Q: The target is a DUF2093 domain-containing protein from Asticcacaulis, possibly just one domain of it.

Target sequence: MNMHSPPPLPDQAVLHYGDGEYTIMRPGKFVLCAVSGKRVPLEALRYWNPRSQEAFAGPEEAMQRWKSLNL

Starting nanobody, numbered sequentially: QVQLQESGGGLVQAGGSLRLSCTTSGLTSSIYMVSWFRQAPGEEREFVGAINLRSGSTDYADSVKGRFTISRDNAKNTFYLQMNSLKTEDTAVYYCAALTFTPGGRLSMQVYWGQGTQVTVSS

This is the structural model for those sequences.
């Protein structure tokens, strides 16, 4: 049973992030930035943290997240 | 791959100053941010400050703001933590760390840590 989190938005992908690559767990057109909540189309997705399984709209969001997680 | 090494730690009297160095090597073009952290015995690691290499901006924990300053050398491979008006509660092992994104189409975040340098502030 996988009902412990809200379902993805329509066309939202679910990915598994590795080092330098990801695999598609659920097909879709975008993911959400963990910091801003902006939709990131898969063709534009460049930045993620495989340890936290979070995607980012850009490197500035990743840097902001790292600072907040280490406080 | 990035390597970091801290140096410059030591014993200093309260009110004194000390400058730590963090020398980076390896794939240093992948570094987006350099941060300093500290850890006192029996305590969790604490953020001290960071420099964003894309913008040049710096950020500091409230406990050190106005007393500590981060800078980098002209060669851009060494980062400094200038610590002024030191207090006994600044006693800790200080670490530098680099947040990297490897160049290429799809990038993953990696964090690399130095081994630490001891700072002891005596009253």
């Amino acid at each position: 049973m996988n009902m412990h989190s809200p379902p993805p938005l329509p066309d939202q992908a679910v990915l598994h992030y590795g080092d330098g690559e990801y695999t598609i767990m659920r097909p879709g057109k975008f993911v959400l930035c963990a910091v801003s909540g902006k939709r990131v189309p898969l063709e534009a997705l460049r930045y993620w943290n495989p340890r936290s399984q979070e995607a980012f709209a850009g490197p500035e969001e990743a840097m902001q997240r790292w600072k907040s997680l280490n406080l | 791959q990035v390597q970091l090494q801290e140096s410059g730690g030591g014993l200093v009297q309260a009110g004194g100053s000390l400058r730590l160095s963090c020398t980076t090597s390896g794939l240093t073009s992948s570094i987006y941010m350099v941060s300093w952290f500290r850890q006192a015995p029996g305590e969790e690691r604490e953020f001290v400050g960071a420099i964003n290499l894309r913008s040049g901006s710096t950020d500091y924990a409230d406990s050190v703001k106005g007393r500590f300053t981060i800078s980098r050398d002209n060669a851009k491979n060494t980062f400094y933590l200038q610590m002024n008006s030191l207090k006994t509660e600044d006693t800790a092992v200080y670490y530098c760390a680099a947040l990297t994104f490897t160049p290429g189409g799809r990038l993953s975040m990696q964090v690399y840590w130095g081994q630490g340098t001891q700072v002891t502030v005596s009253s």

A: Every structure and outcome here comes from a prediction model, and no binding has been measured.

Q: What does L99->R + S108->D do in the nanobody's CDR3?

A: Computed binding falls sharply. The original L99 rests against target M63 and W66, while S108 sits against target D19, W48 and P50 and hydrogen-bonds to the G20 backbone. The variant has no reliable pose. Arginine may bring charge into a greasy patch, and aspartate may repel D19, but their effects can't be separated.

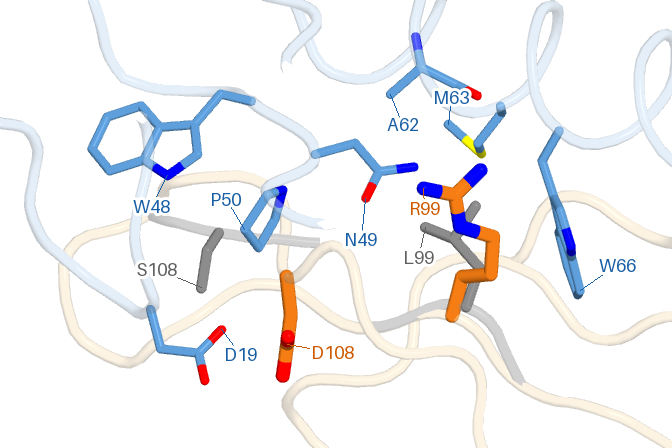
L99->R + S108->D overlaid on the earlier pose, with old side chains in gray, new ones in orange, and target residues including D19, W48, M63 and W66 in blue. Each close-up shows one of several predicted models, with close polar atoms joined by dashes; the text counts only contacts that most of the models share.

Q: How does D59->Y + A97->V fare?

A: Computed binding goes down. In the incumbent, still the starting design, D59 in CDR2 forms a salt bridge with target K67, and A97 in CDR3 touches target W66. Tyrosine gives up the charge and valine adds bulk. Either could be responsible, and the variant's placement is too uncertain to say which.

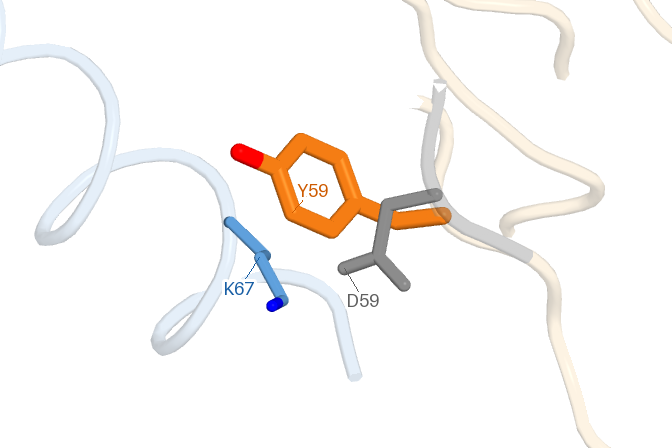
D59->Y with target K67.

Q: What about Y32->W + M33->W in CDR1?

A: Computed binding goes up, making this the incumbent. Y32 lies against target P59 and M63, whereas W32 spans P59 and Y47. M33 touches target M63, W66 and K67, whereas W33 covers P59 and M63. The broad rings plausibly suit this nonpolar surface, though the pair alone doesn't show which matters more.

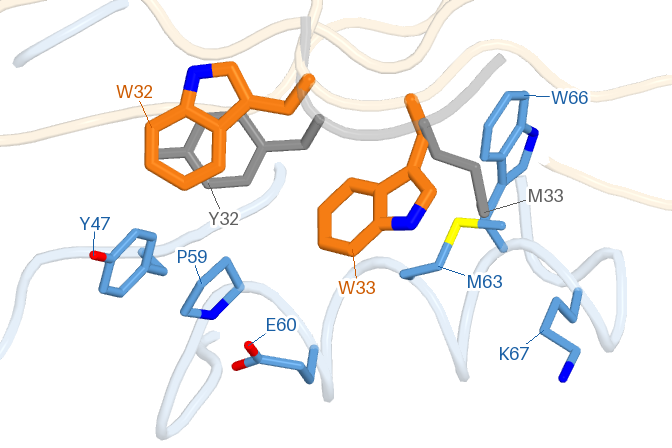
Y32->W + M33->W with target Y47, P59, M63, W66 and K67.

Q: And F101->I + G105->D in CDR3?

A: This pair lowers computed binding. The incumbent's F101 lies against target Y47 and P59, and G105 only grazes target R46. No dependable pose emerges for the variant. Losing an aromatic ring beside Y47 could be costly, but the variant doesn't isolate either substitution.

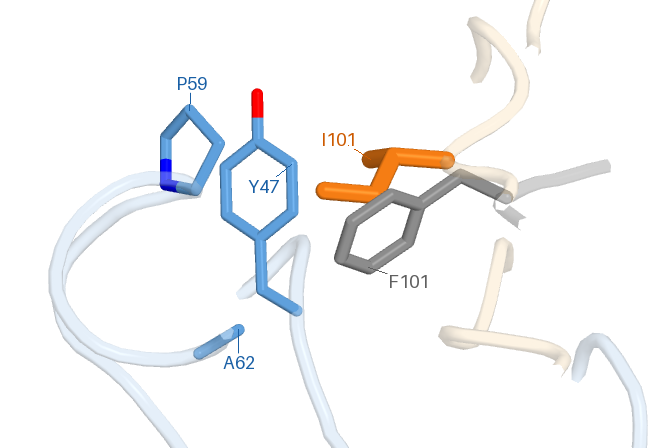
F101->I with target Y47, P59 and A62.

Q: What happens with L99->I?

A: There is a large drop in computed binding. Leucine nestles against target M63 and W66, and with isoleucine the model can't settle on a pose. Isoleucine is just as large and greasy but branches closer to the backbone, so this spot probably selects for shape as well as hydrophobicity.

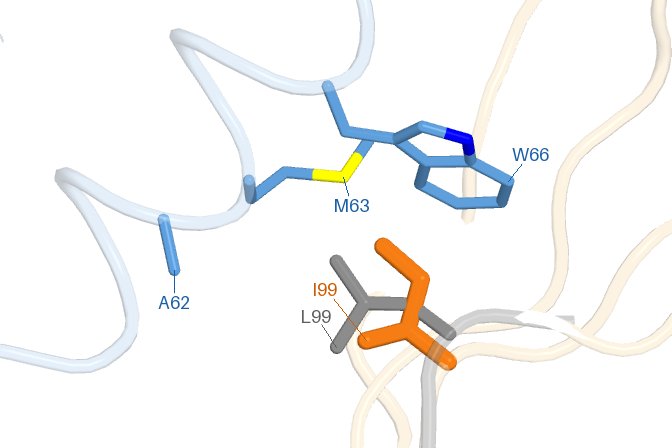
L99->I with target A62, M63 and W66.

Q: What does S35->F do in CDR1?

A: Computed binding declines. Serine touches target W66, and phenylalanine reaches M63 as well, but the pose shifts. Nanobody M109 picks up W66, while framework F37 loses target L69. The ring may need more room than this position offers, pushing the partners into a less favorable arrangement.

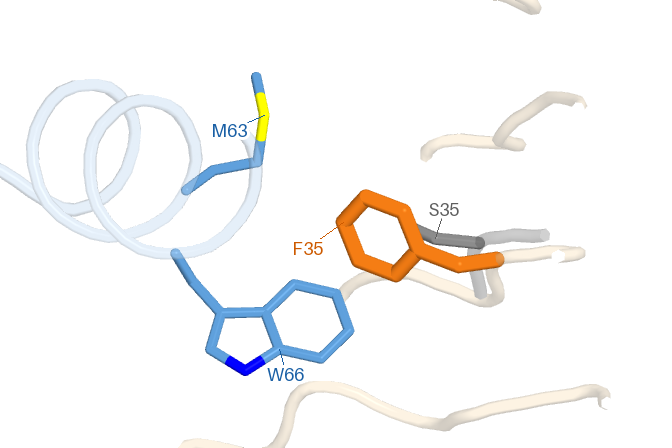
S35->F with target M63 and W66.

Q: How about S108->K?

A: It sends computed binding far down. The incumbent's serine hydrogen-bonds to target D19 and the G20 backbone, tucked against W48 and P50. Lysine might seem a natural partner for D19, yet the variant has no trustworthy pose. Together with the earlier aspartate variant, this suggests a niche for a small, neutral hydrogen-bonding group.

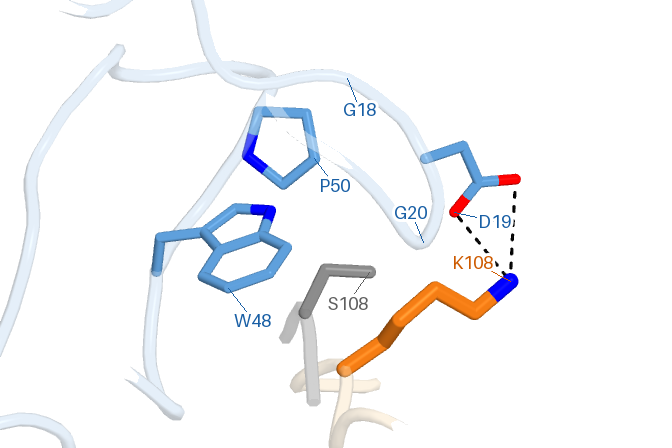
S108->K with target D19, G20, W48 and P50.

Q: Where does A97->F lead?

A: To lower computed binding. Alanine touches only target W66, while phenylalanine also meets M63, and framework E44 and R45 gain hydrogen bonds to target N70 and the L71 backbone, respectively. However, nanobody W33 loses P59, S35 loses W66 and F37 loses L69. The added bulk seems to disturb the surrounding fit.

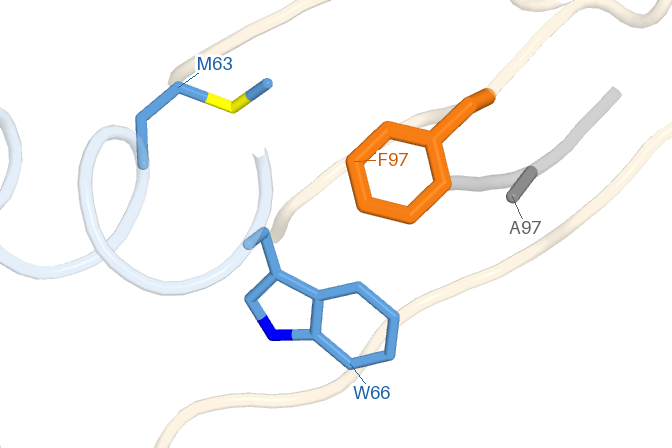
A97->F with target M63 and W66.

Q: What if W33->M restores the starting residue there?

A: Computed binding drops steeply. The tryptophan's cover of target P59 and M63 is removed, and the variant can't be placed with confidence. Since W32 is still present, position 33 matters in its own right, probably through its broad ring.

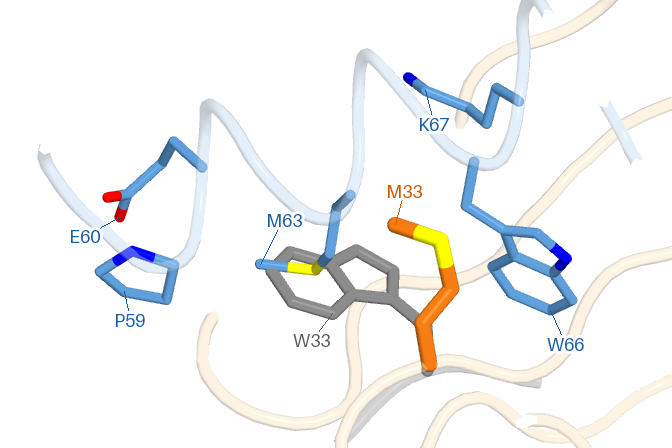
W33->M with target P59, E60, M63, W66 and K67.

Q: What comes of S35->N?

A: Computed binding goes down. Asparagine extends serine's contact with target W66 to M63. Framework R45 and W113 gain hydrogen bonds at the target's C-terminal end, while F37 loses target L69. Both a polar and an aromatic replacement fall short of serine, which points to size as the likely constraint.

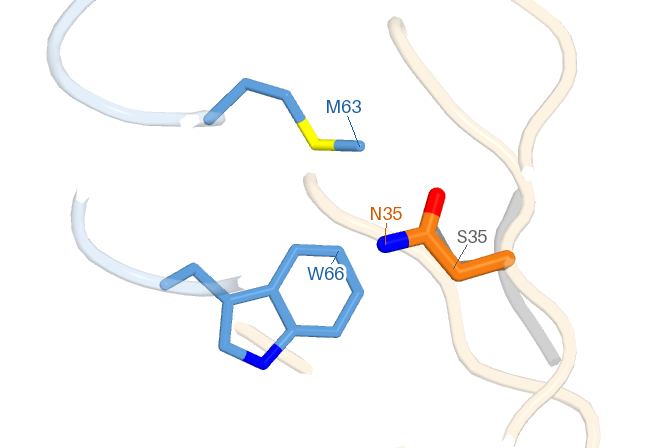
S35->N with target M63 and W66.

Q: And A97->G?

A: Computed binding rises, and the variant becomes the incumbent. Alanine presses on target W66, whereas glycine hardly reaches it. Elsewhere, nanobody F101 and M109 gain target A62, and W113 gains target L69. Removing the methyl group may let the surfaces settle closer, which fits the losses in the valine and phenylalanine variants.

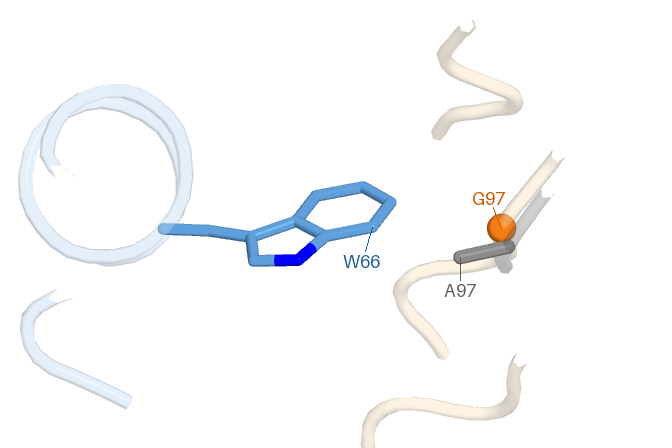
A97->G with target W66.

Q: With G97 in place, what does W33->M do?

A: Again computed binding falls a long way. This time there is a pose, in which methionine touches target M63, W66 and K67 but leaves P59. Nanobody W32 also loses target Y47, M109 loses A62 and W113 loses L69. The rigid ring at 33 may help hold its neighbors in position.

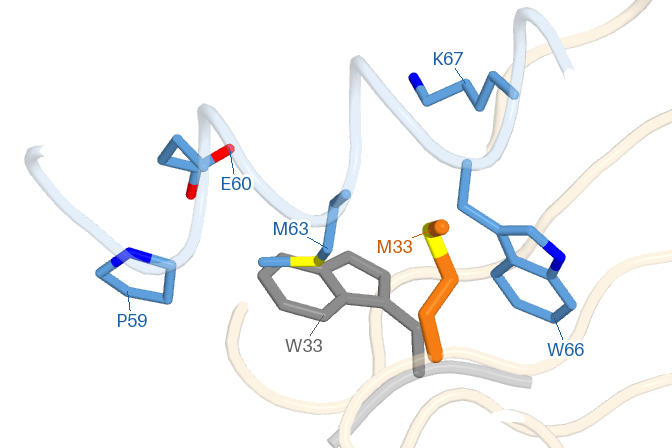
W33->M with target P59, M63, W66 and K67.

Q: How does W32->L compare with the incumbent?

A: Its computed binding is much lower. Tryptophan bridges target Y47 and P59, but leucine keeps only P59. Nanobody W33 and F101 both lose P59, and L99 trades target M63 for A62. New contacts from nanobody F47 and A50 to M63 apparently don't compensate. Leucine seems too small to support the aromatic cluster around P59.

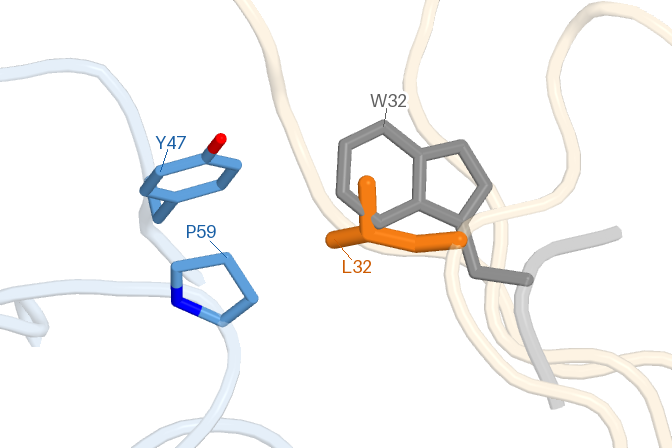
W32->L with target Y47 and P59.

Q: What about W33->H?

A: Computed binding goes down heavily. Histidine keeps target M63 and adds a hydrogen bond to E60, but gives up P59. Nanobody W32 loses target Y47, R45 loses L69 and M109 loses F56. As with methionine, the likely cost is the missing broad nonpolar face, which a polar bond doesn't replace.

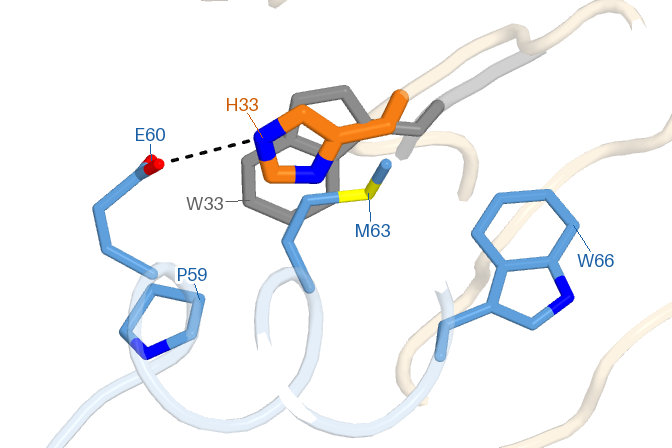
W33->H with target P59, E60, M63 and W66.

Q: What is the effect of L107->S in CDR3?

A: Computed binding stays about level, and the incumbent is kept. Leucine lies against target Y47 and bonds backbone to backbone with R46. Serine drops the Y47 contact but has backbone bonds to both R46 and W48. Nanobody R106 gains a hydrogen bond to target Y22, while W32 loses Y47. This position seems to work mostly through its main chain.

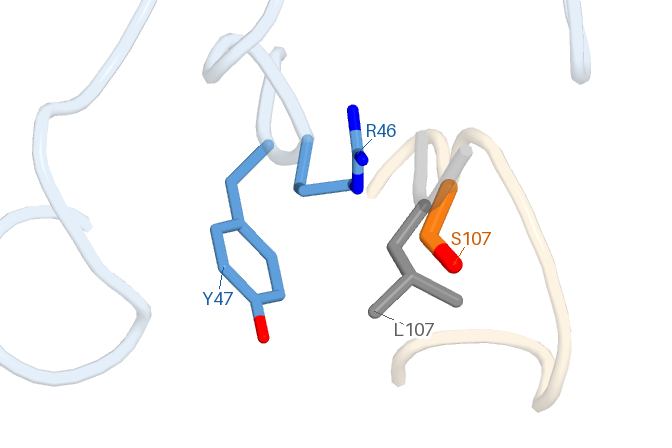
L107->S with target R46 and Y47.

Q: And G105->D by itself?

A: Computed binding goes up, so this becomes the incumbent. Glycine and aspartate both make a backbone hydrogen bond to target R46. Nanobody L107 gains packing against R46, while F37 and R45 lose target L69 and M109 loses A62. A negative charge near arginine may help, but no salt bridge appears, and the contacts don't clearly explain the gain. The result casts suspicion on F101->I in the earlier pair, although the background has since changed.

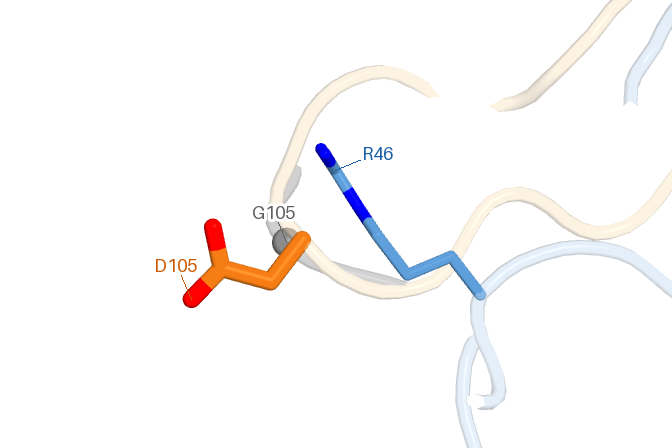
G105->D with target R46.

Q: Which design comes out best overall?

A: The one carrying Y32->W + M33->W + A97->G + G105->D. Its computed binding is far above the starting design's, and its predicted interface is moderately confident.

Final sequence: QVQLQESGGGLVQAGGSLRLSCTTSGLTSSIWWVSWFRQAPGEEREFVGAINLRSGSTDYADSVKGRFTISRDNAKNTFYLQMNSLKTEDTAVYYCGALTFTPGDRLSMQVYWGQGTQVTVSS

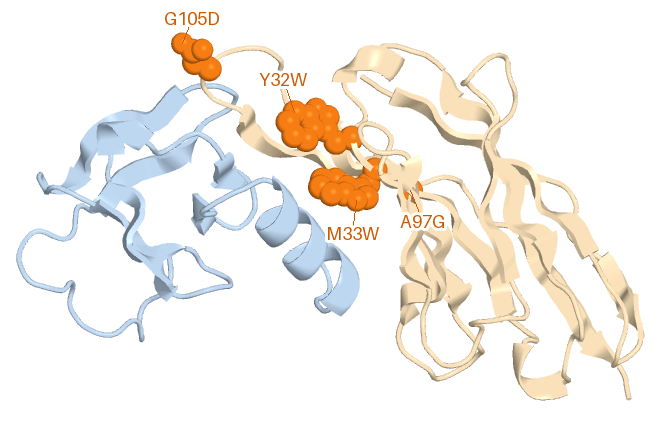
The whole final complex, with the target in pale blue, the nanobody in pale orange, and side chains that differ from the start as orange spheres.

Q: What does this target want from a binder?

A: The predictions favor broad aromatic cover over target Y47, P59 and M63. Tryptophans at nanobody positions 32 and 33 supply it, with F101 alongside. Leucine at 32 and methionine or histidine at 33 are all costly.

Around target W66, they favor a close fit with room for its ring: leucine at nanobody position 99, serine at 35 and glycine at 97, with F37, V111 and W113 also in contact. Avoid isoleucine at 99 and larger side chains at 35 or 97, even when they add contacts.

Along target R46 to W48, the modelled CDR3 holds on through backbone hydrogen bonds from positions 105, 107 and 109. Aspartate is favored over glycine at 105, and 107 accepts leucine or serine. Position 108 appears to need a small, neutral residue such as serine beside target D19 and G20, so charges there are best avoided. Nanobody D59 keeps its predicted salt bridge to target K67, though no variant tests it alone.